Designing a minibinder for a Venturia thioredoxin domain-containing protein

The target is a thioredoxin domain-containing protein from Venturia, or possibly one domain of it: MSLPVSTDSPTDLIAFLEAEPHPKYLVVYASPRPADGLSWCGDCRRAEPLISEKLVGEREGRVRVVLAGDEGEWRSPTNPYRKSPFLITALPTIIKVTQQQHASENHCCTDGQCSIDEEADGTVWTRLVEEDCFDEGKLEEFLREGKGDGR

The starting design is a helical minibinder of 91 residues: SSEFEELKKQGMTLKQIIQYFFNKFMNEAKSKGMSHSLKRVIRRYFRHLYNNAPYLPEEFVKDFVEQLQDLLAEGNSEKIFKFIIKMELAQ

Predicted complex (target, then binder):
Amino acid sequence: MSLPVSTDSPTDLIAFLEAEPHPKYLVVYASPRPADGLSWCGDCRRAEPLISEKLVGEREGRVRVVLAGDEGEWRSPTNPYRKSPFLITALPTIIKVTQQQHASENHCCTDGQCSIDEEADGTVWTRLVEEDCFDEGKLEEFLREGKGDGR
Amino acid sequence: SSEFEELKKQGMTLKQIIQYFFNKFMNEAKSKGMSHSLKRVIRRYFRHLYNNAPYLPEEFVKDFVEQLQDLLAEGNSEKIFKFIIKMELAQ
């Protein structure tokens, strides 16, 4: 069973990726060609079955799949997936979003007083690209959840 | 007049007004049991406003806090998430 393609806007995708539960995943493929319905990107065609196999099921509610456009749309510098925060430069790409946890951020509010104090707290965005997406060992390591993310 | 304008008339700086509304809205989010992630994105955007207060139009901040107040009163976490992310992207 394959993962459905999302029609969410970039804003909605970012809101999804930032929201709990984490990790969240965004999978970006080259769009299908009108002539045969296949992605114009060979690496995307090769990667899709393996990516679907690994992400369907238990993780499915934490995954979004989107299409980056036809070849012309992908080459445009105005393509939304080339811009922050996605910053995608190659296809296919899987973005993995994990929550960076700091105890000080959870203690910013005491006795009804909340501090805007600066803390480097948020989400960490990592990427697996191109042929690495159909290298089963690299894909499994990238998708591994819990302790041991070395990045 | 609005709460924003009253605080301004009391002599509060824009930074002080931002801190006031941040505190008010974080307490409201906490009392409504909103998620850690939602509170984090609210804090992140308020920190941006606070750090950039000398360069921001007061009317921009006023419009933002009034819209967020209405969304918090409605209590729809998804709408709040999308609003904050939209504000960040417009930057």

All structures and binding effects here are computed, and none has been measured.

The binder sits on the target through three helices. From helix 2, Q19, F22, N23, M26 and N27 meet the target loop running from G112 to I116. On helix 3, S37 lies against target E20, R40 and R44 form salt bridges with target E18, and R47 and Y50 reach target I116. From helix 5, F81, I85 and L89 cover the target stretch from T11 to A19, while K82 pairs with target D12. Each variant changes binder residues in the incumbent, the best design so far.

What do I85M and L89F do together on helix 5?

Result: The variant is far less likely to bind, by the model. Both original residues rest on target T11 and I14, with I85 also touching A15, and the variant cannot be placed reliably. The longer methionine or bulkier ring may fit this patch poorly.

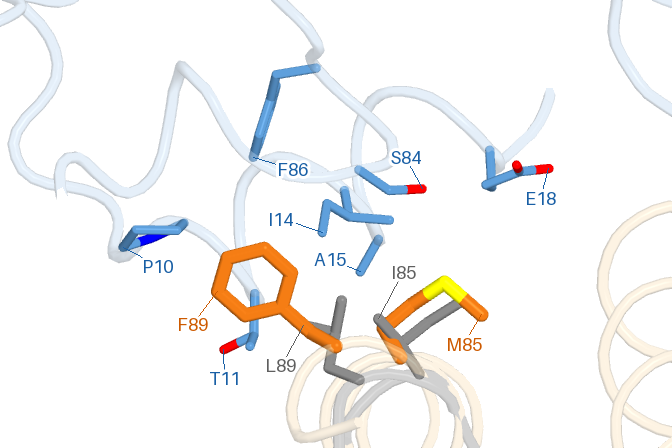
I85M and L89F near target T11, I14 and A15, with old side chains gray, new ones orange and target residues blue. Throughout, dashed lines are the polar contacts of just the one model drawn; the description keeps to bonds found in a majority of the models.

How about Q10K, H36K and I85E?

Result: Predicted binding becomes much less likely. Binder Q10 has no lasting contact, H36 hydrogen-bonds to target N106, and I85 covers target I14 and A15. No dependable pose remains. A charge on that nonpolar patch is a plausible cause, though the changes are not separated.

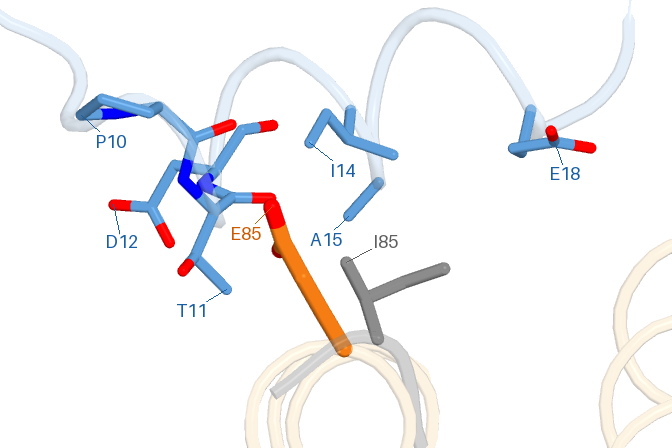
I85E near target I14 and A15, with the variant overlaid on the earlier pose.

What happens with S37Q and F46I on helix 3?

Result: The model makes binding far less likely and finds no convincing arrangement. Binder S37 sits against target E20, while F46 only grazes target I116. Glutamine may need more room than serine leaves.

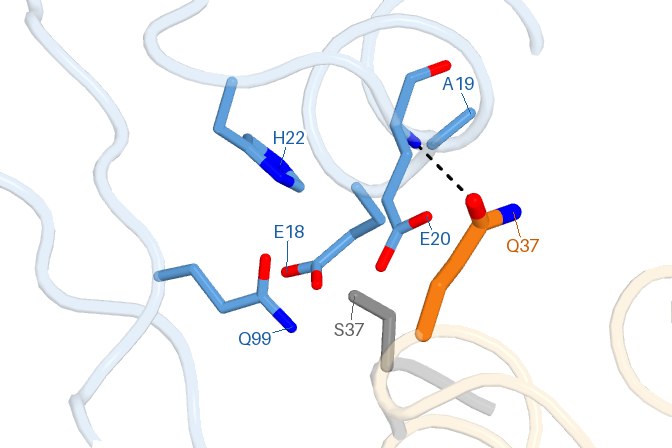
S37Q beside target E18, E20 and Q99.

What follows from D63E and F81M?

Result: This variant is more likely to bind, by the model, and becomes the incumbent. Position 63, on helix 4, makes no lasting contact either way. M81 keeps the ring's contacts with target E18 and A19 and adds A15, perhaps because a flexible chain follows the surface better. Binder V41 also comes to touch target E18.

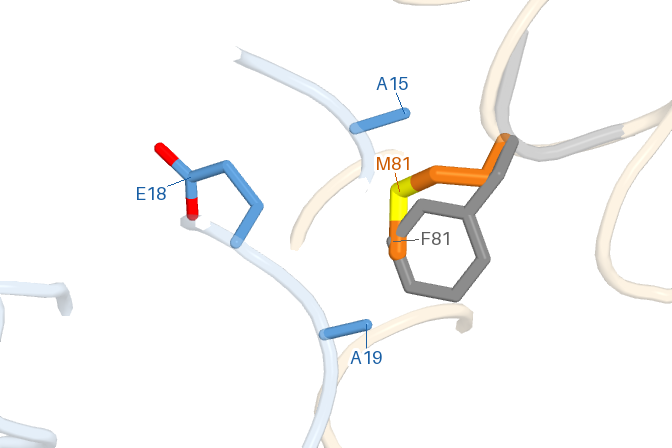
F81M against target A15, E18 and A19.

How do F22W and S37H fare?

Result: The computed chance of binding falls sharply, and the pose becomes uncertain. Binder F22 lies across target C114, S115 and I116. In the incumbent, S37 hydrogen-bonds to target E20, Q99 and the E18 backbone. Either larger ring could crowd its site.

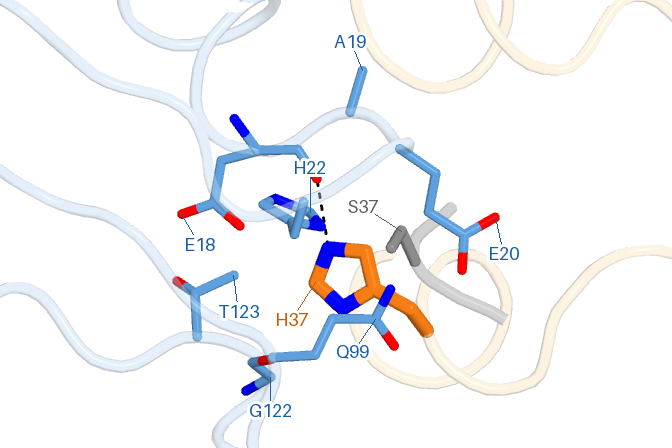
S37H near target E18, E20 and Q99.

Does I18L on helix 2 make a difference?

Result: Binding is about as likely as before, by the model, so the incumbent stays. Both side chains merely brush target I116, which may explain the tolerance. Binder Q19 gains a hydrogen bond to that residue's backbone, while N23 loses contact with target Q113.

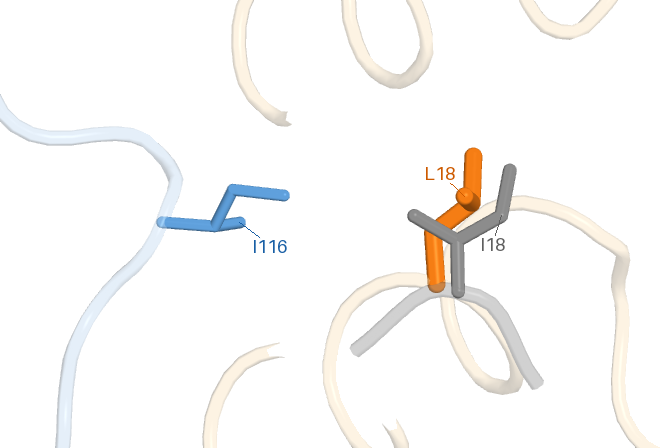
I18L beside target I116.

And R47K, on helix 3?

Result: The predicted likelihood hardly moves, and the change is not kept. Arginine hydrogen-bonds to the backbone of target I116 and E118, whereas lysine forms a salt bridge with target E119. One polar interaction seems to substitute for another along this acidic loop.

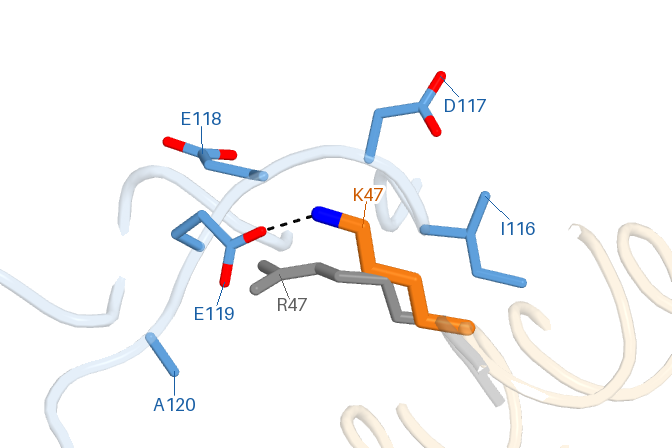
R47K near target I116, E118 and E119.

What if M81F restores the ring while E63 stays?

Result: By the model, the variant is less likely to bind. Phenylalanine touches target E18 and A19 but gives up A15. This isolates position 81 and suggests that methionine drives the earlier gain, so M81 stays.

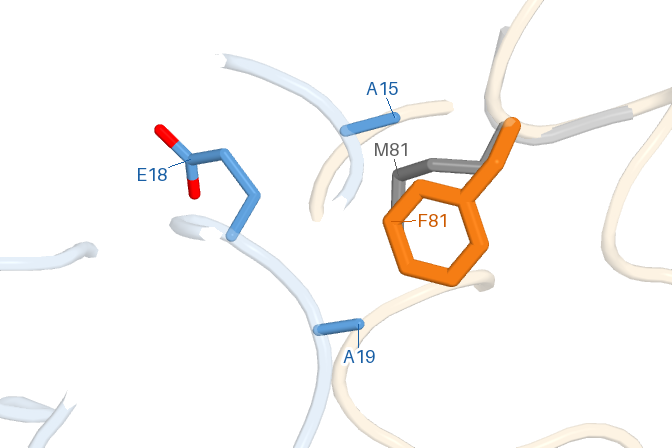
M81F against target A15, E18 and A19.

What comes of I18V, Q19T and V41K?

Result: Binding is predicted to be far less likely, with no trustworthy pose. Binder I18 is peripheral, but Q19 hydrogen-bonds to the target C114 backbone and leans on I116, and V41 touches target E18. Threonine may fall short of the loop, or lysine may crowd the neighboring binder arginines.

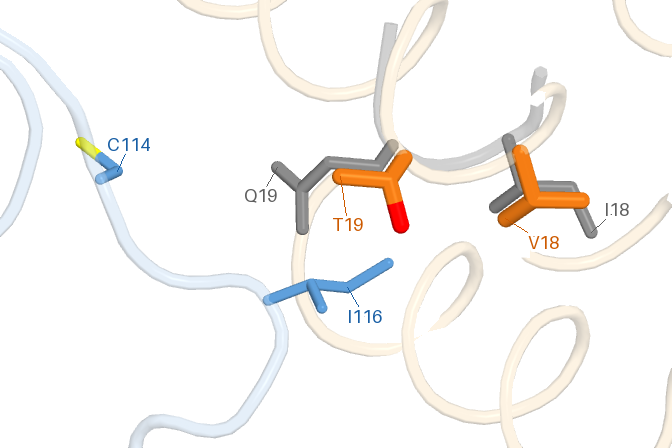
Q19T and I18V near target C114 and I116.

How does the design respond to Q19V, Y50F and M81I?

Result: The modelled likelihood of binding drops steeply. V19 loses the hydrogen bond to target C114 and scarcely reaches I116, though F50 still rests on I116. I81 keeps target A15 but loses E18 and A19. Binder N23, N27 and V41 also shed contacts, so the shorter, branched side chains may loosen both ends of the interface.

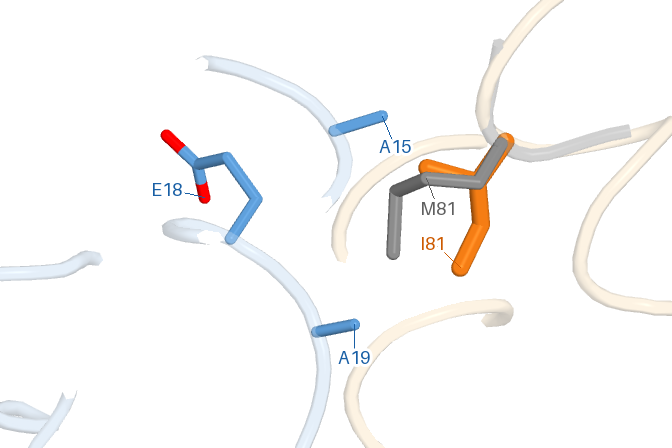
M81I near target A15, E18 and A19.

What about S35M, in the loop before helix 3?

Result: The variant is roughly as likely to bind, by the model, and is set aside. Methionine settles against target E20, which serine only skims. Binder S37 and V41 lose contacts with target E18, perhaps cancelling that gain.

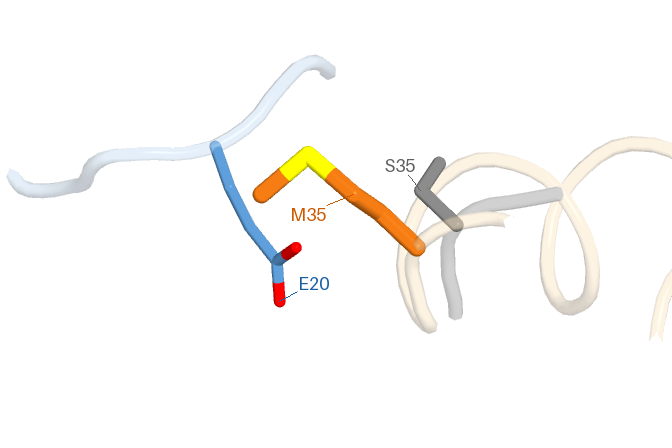
S35M beside target E20.

Where do F22W, S37M and K82I lead?

Result: The model rates binding much less likely and cannot settle on a pose. The changes enlarge the ring over target C114 to I116, remove the hydroxyl beside target E20 and Q99, and take away the charge paired with target D12. Any of these could contribute.

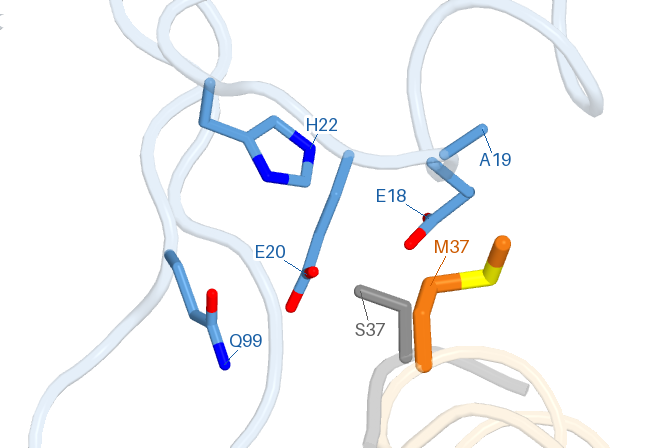
S37M near target E18, E20 and Q99.

What does L89M do alone?

Result: Binding becomes more likely, by the model, making this the incumbent. Leucine touches target T11 and I14, methionine only I14. Binder S35 and the S37 backbone gain contacts with target E20, while R40, V41 and K82 lose interactions with target Q99, E18 and D12, respectively. These contacts do not clearly explain the gain.

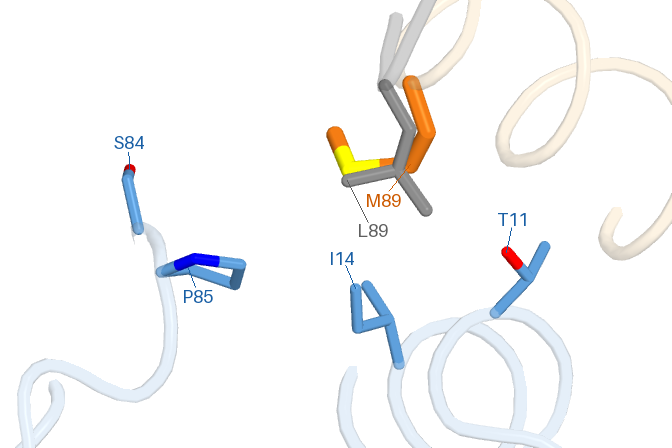
L89M near target T11 and I14.

What is the effect of V41L, F46D and R47M?

Result: This variant is far less likely to bind in the prediction, which yields no reliable placement. Binder V41 grazes target E18, F46 now rests on target I116, and R47 hydrogen-bonds to the target E118 backbone. Aspartate probably suits neither I116 nor its acidic neighbors, and methionine cannot donate arginine's side-chain hydrogen bond.

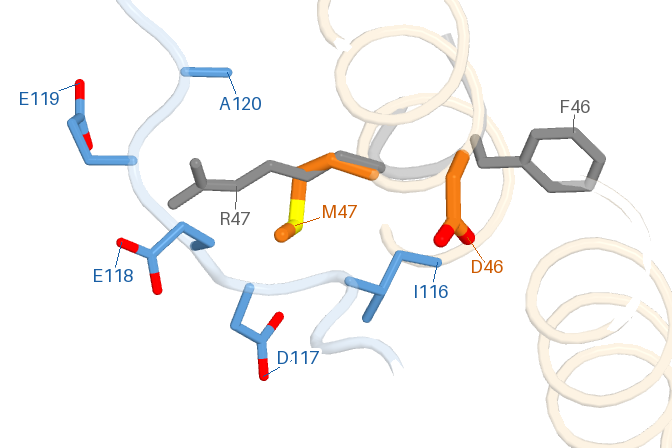
R47M and F46D near target I116, D117 and E118, overlaid on the earlier pose.

How do R40Q, I85Q and K86L turn out?

Result: By the model, the chance of binding is much lower, and the pose is unresolved. Binder R40 lies against target D121 and G122, I85 covers target I14 and A15, and K86 just reaches target T11. Losing positive charge near an acidic surface could hurt, as could making position 85 polar.

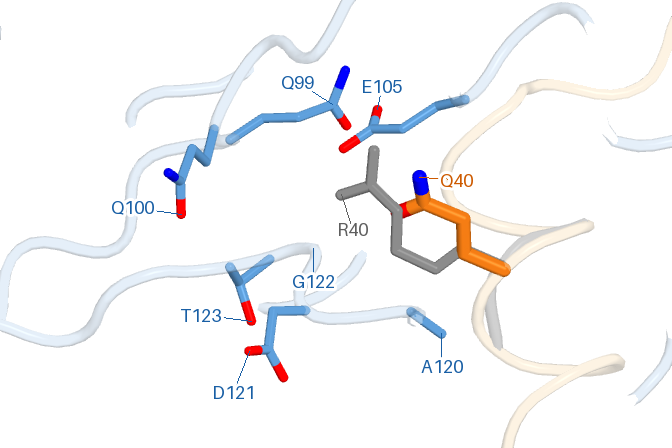
R40Q near target Q99, D121 and G122, overlaid on the earlier pose.

What do S35T, R47N and M89Q bring?

Result: The model finds this variant more likely to bind, and it becomes the incumbent. T35 stays against target E20, and Q89 against target I14. N47 exchanges arginine's bond to the target E118 backbone for hydrogen bonds to D117 and the I116 backbone. The short amide may suit this loop, but no change is tested alone.

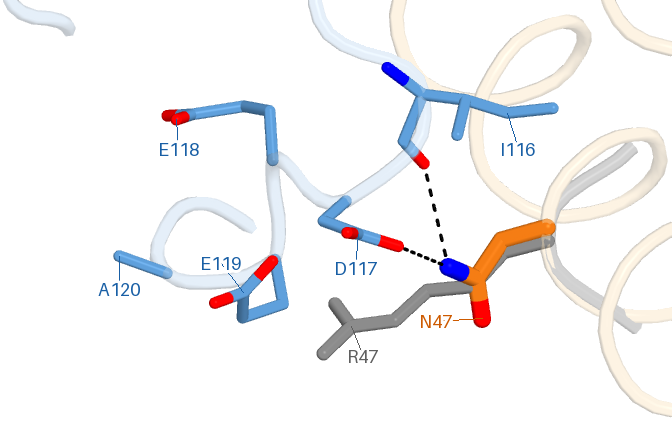
R47N beside target I116, D117 and E118.

What happens with S37L by itself?

Result: Binding is far less likely, by the model, and no credible pose emerges. Serine hydrogen-bonds to target E20 and Q99, while leucine is larger and lacks the hydroxyl. This single change suggests a tight polar site, consistent with the losses in variants carrying glutamine, histidine or methionine here.

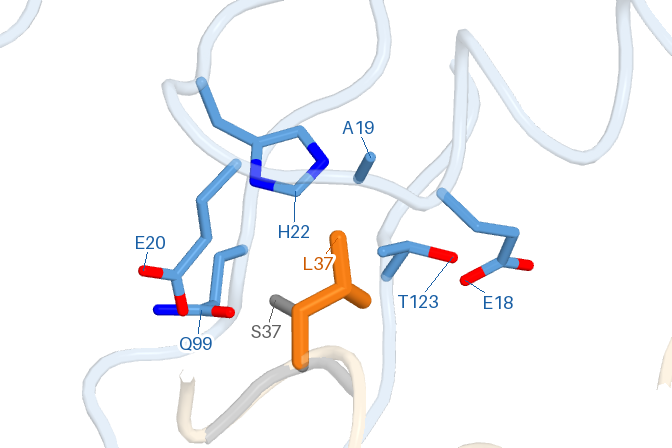
S37L near target E20 and Q99, overlaid on the earlier pose.

The best design overall carries S35T, R47N, D63E, F81M and L89Q: SSEFEELKKQGMTLKQIIQYFFNKFMNEAKSKGMTHSLKRVIRRYFNHLYNNAPYLPEEFVKEFVEQLQDLLAEGNSEKIMKFIIKMEQAQ

By the model, it is far more likely to bind than the starting design, and its interface is predicted with confidence.

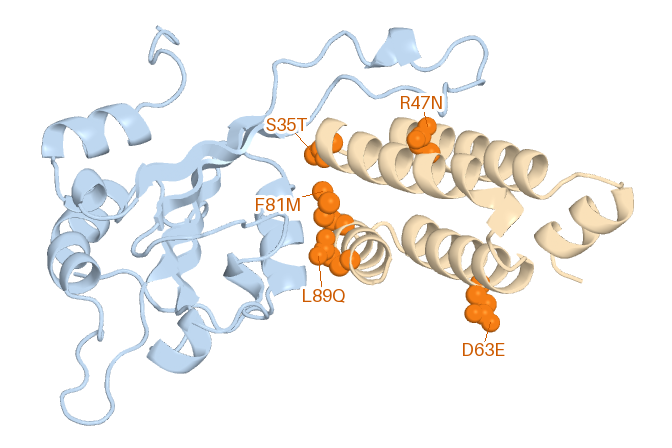
The final complex, with the target pale blue, the binder pale orange and side chains that differ from the start as orange spheres.

What does this target want from a binder? Along the target loop from G112 to D117, the predictions favor nonpolar cover for I116, supplied by binder F22, F46 and Y50, with amides such as N23, N27 and N47 for hydrogen bonds. Binder Q19 also lies on I116, and both variants that shorten it fare poorly, though alongside other changes.

In the middle, the favored design keeps a small hydroxyl side chain at binder position 37 for target E20 and Q99. Positive charges meet the nearby acids, with binder R40 and R44 at target E18 and K39 at target E105.

Over the target stretch from T11 to A19, the predictions favor methionine over phenylalanine at binder position 81 and retain isoleucine at 85. Position 89 accepts flexible methionine or glutamine against target I14.

The clearest thing to avoid is a larger side chain at binder position 37. Tryptophan at 22, aspartate at 46 and polar residues at 85 also look unfavorable in the predictions, although each appears only in combination with other changes.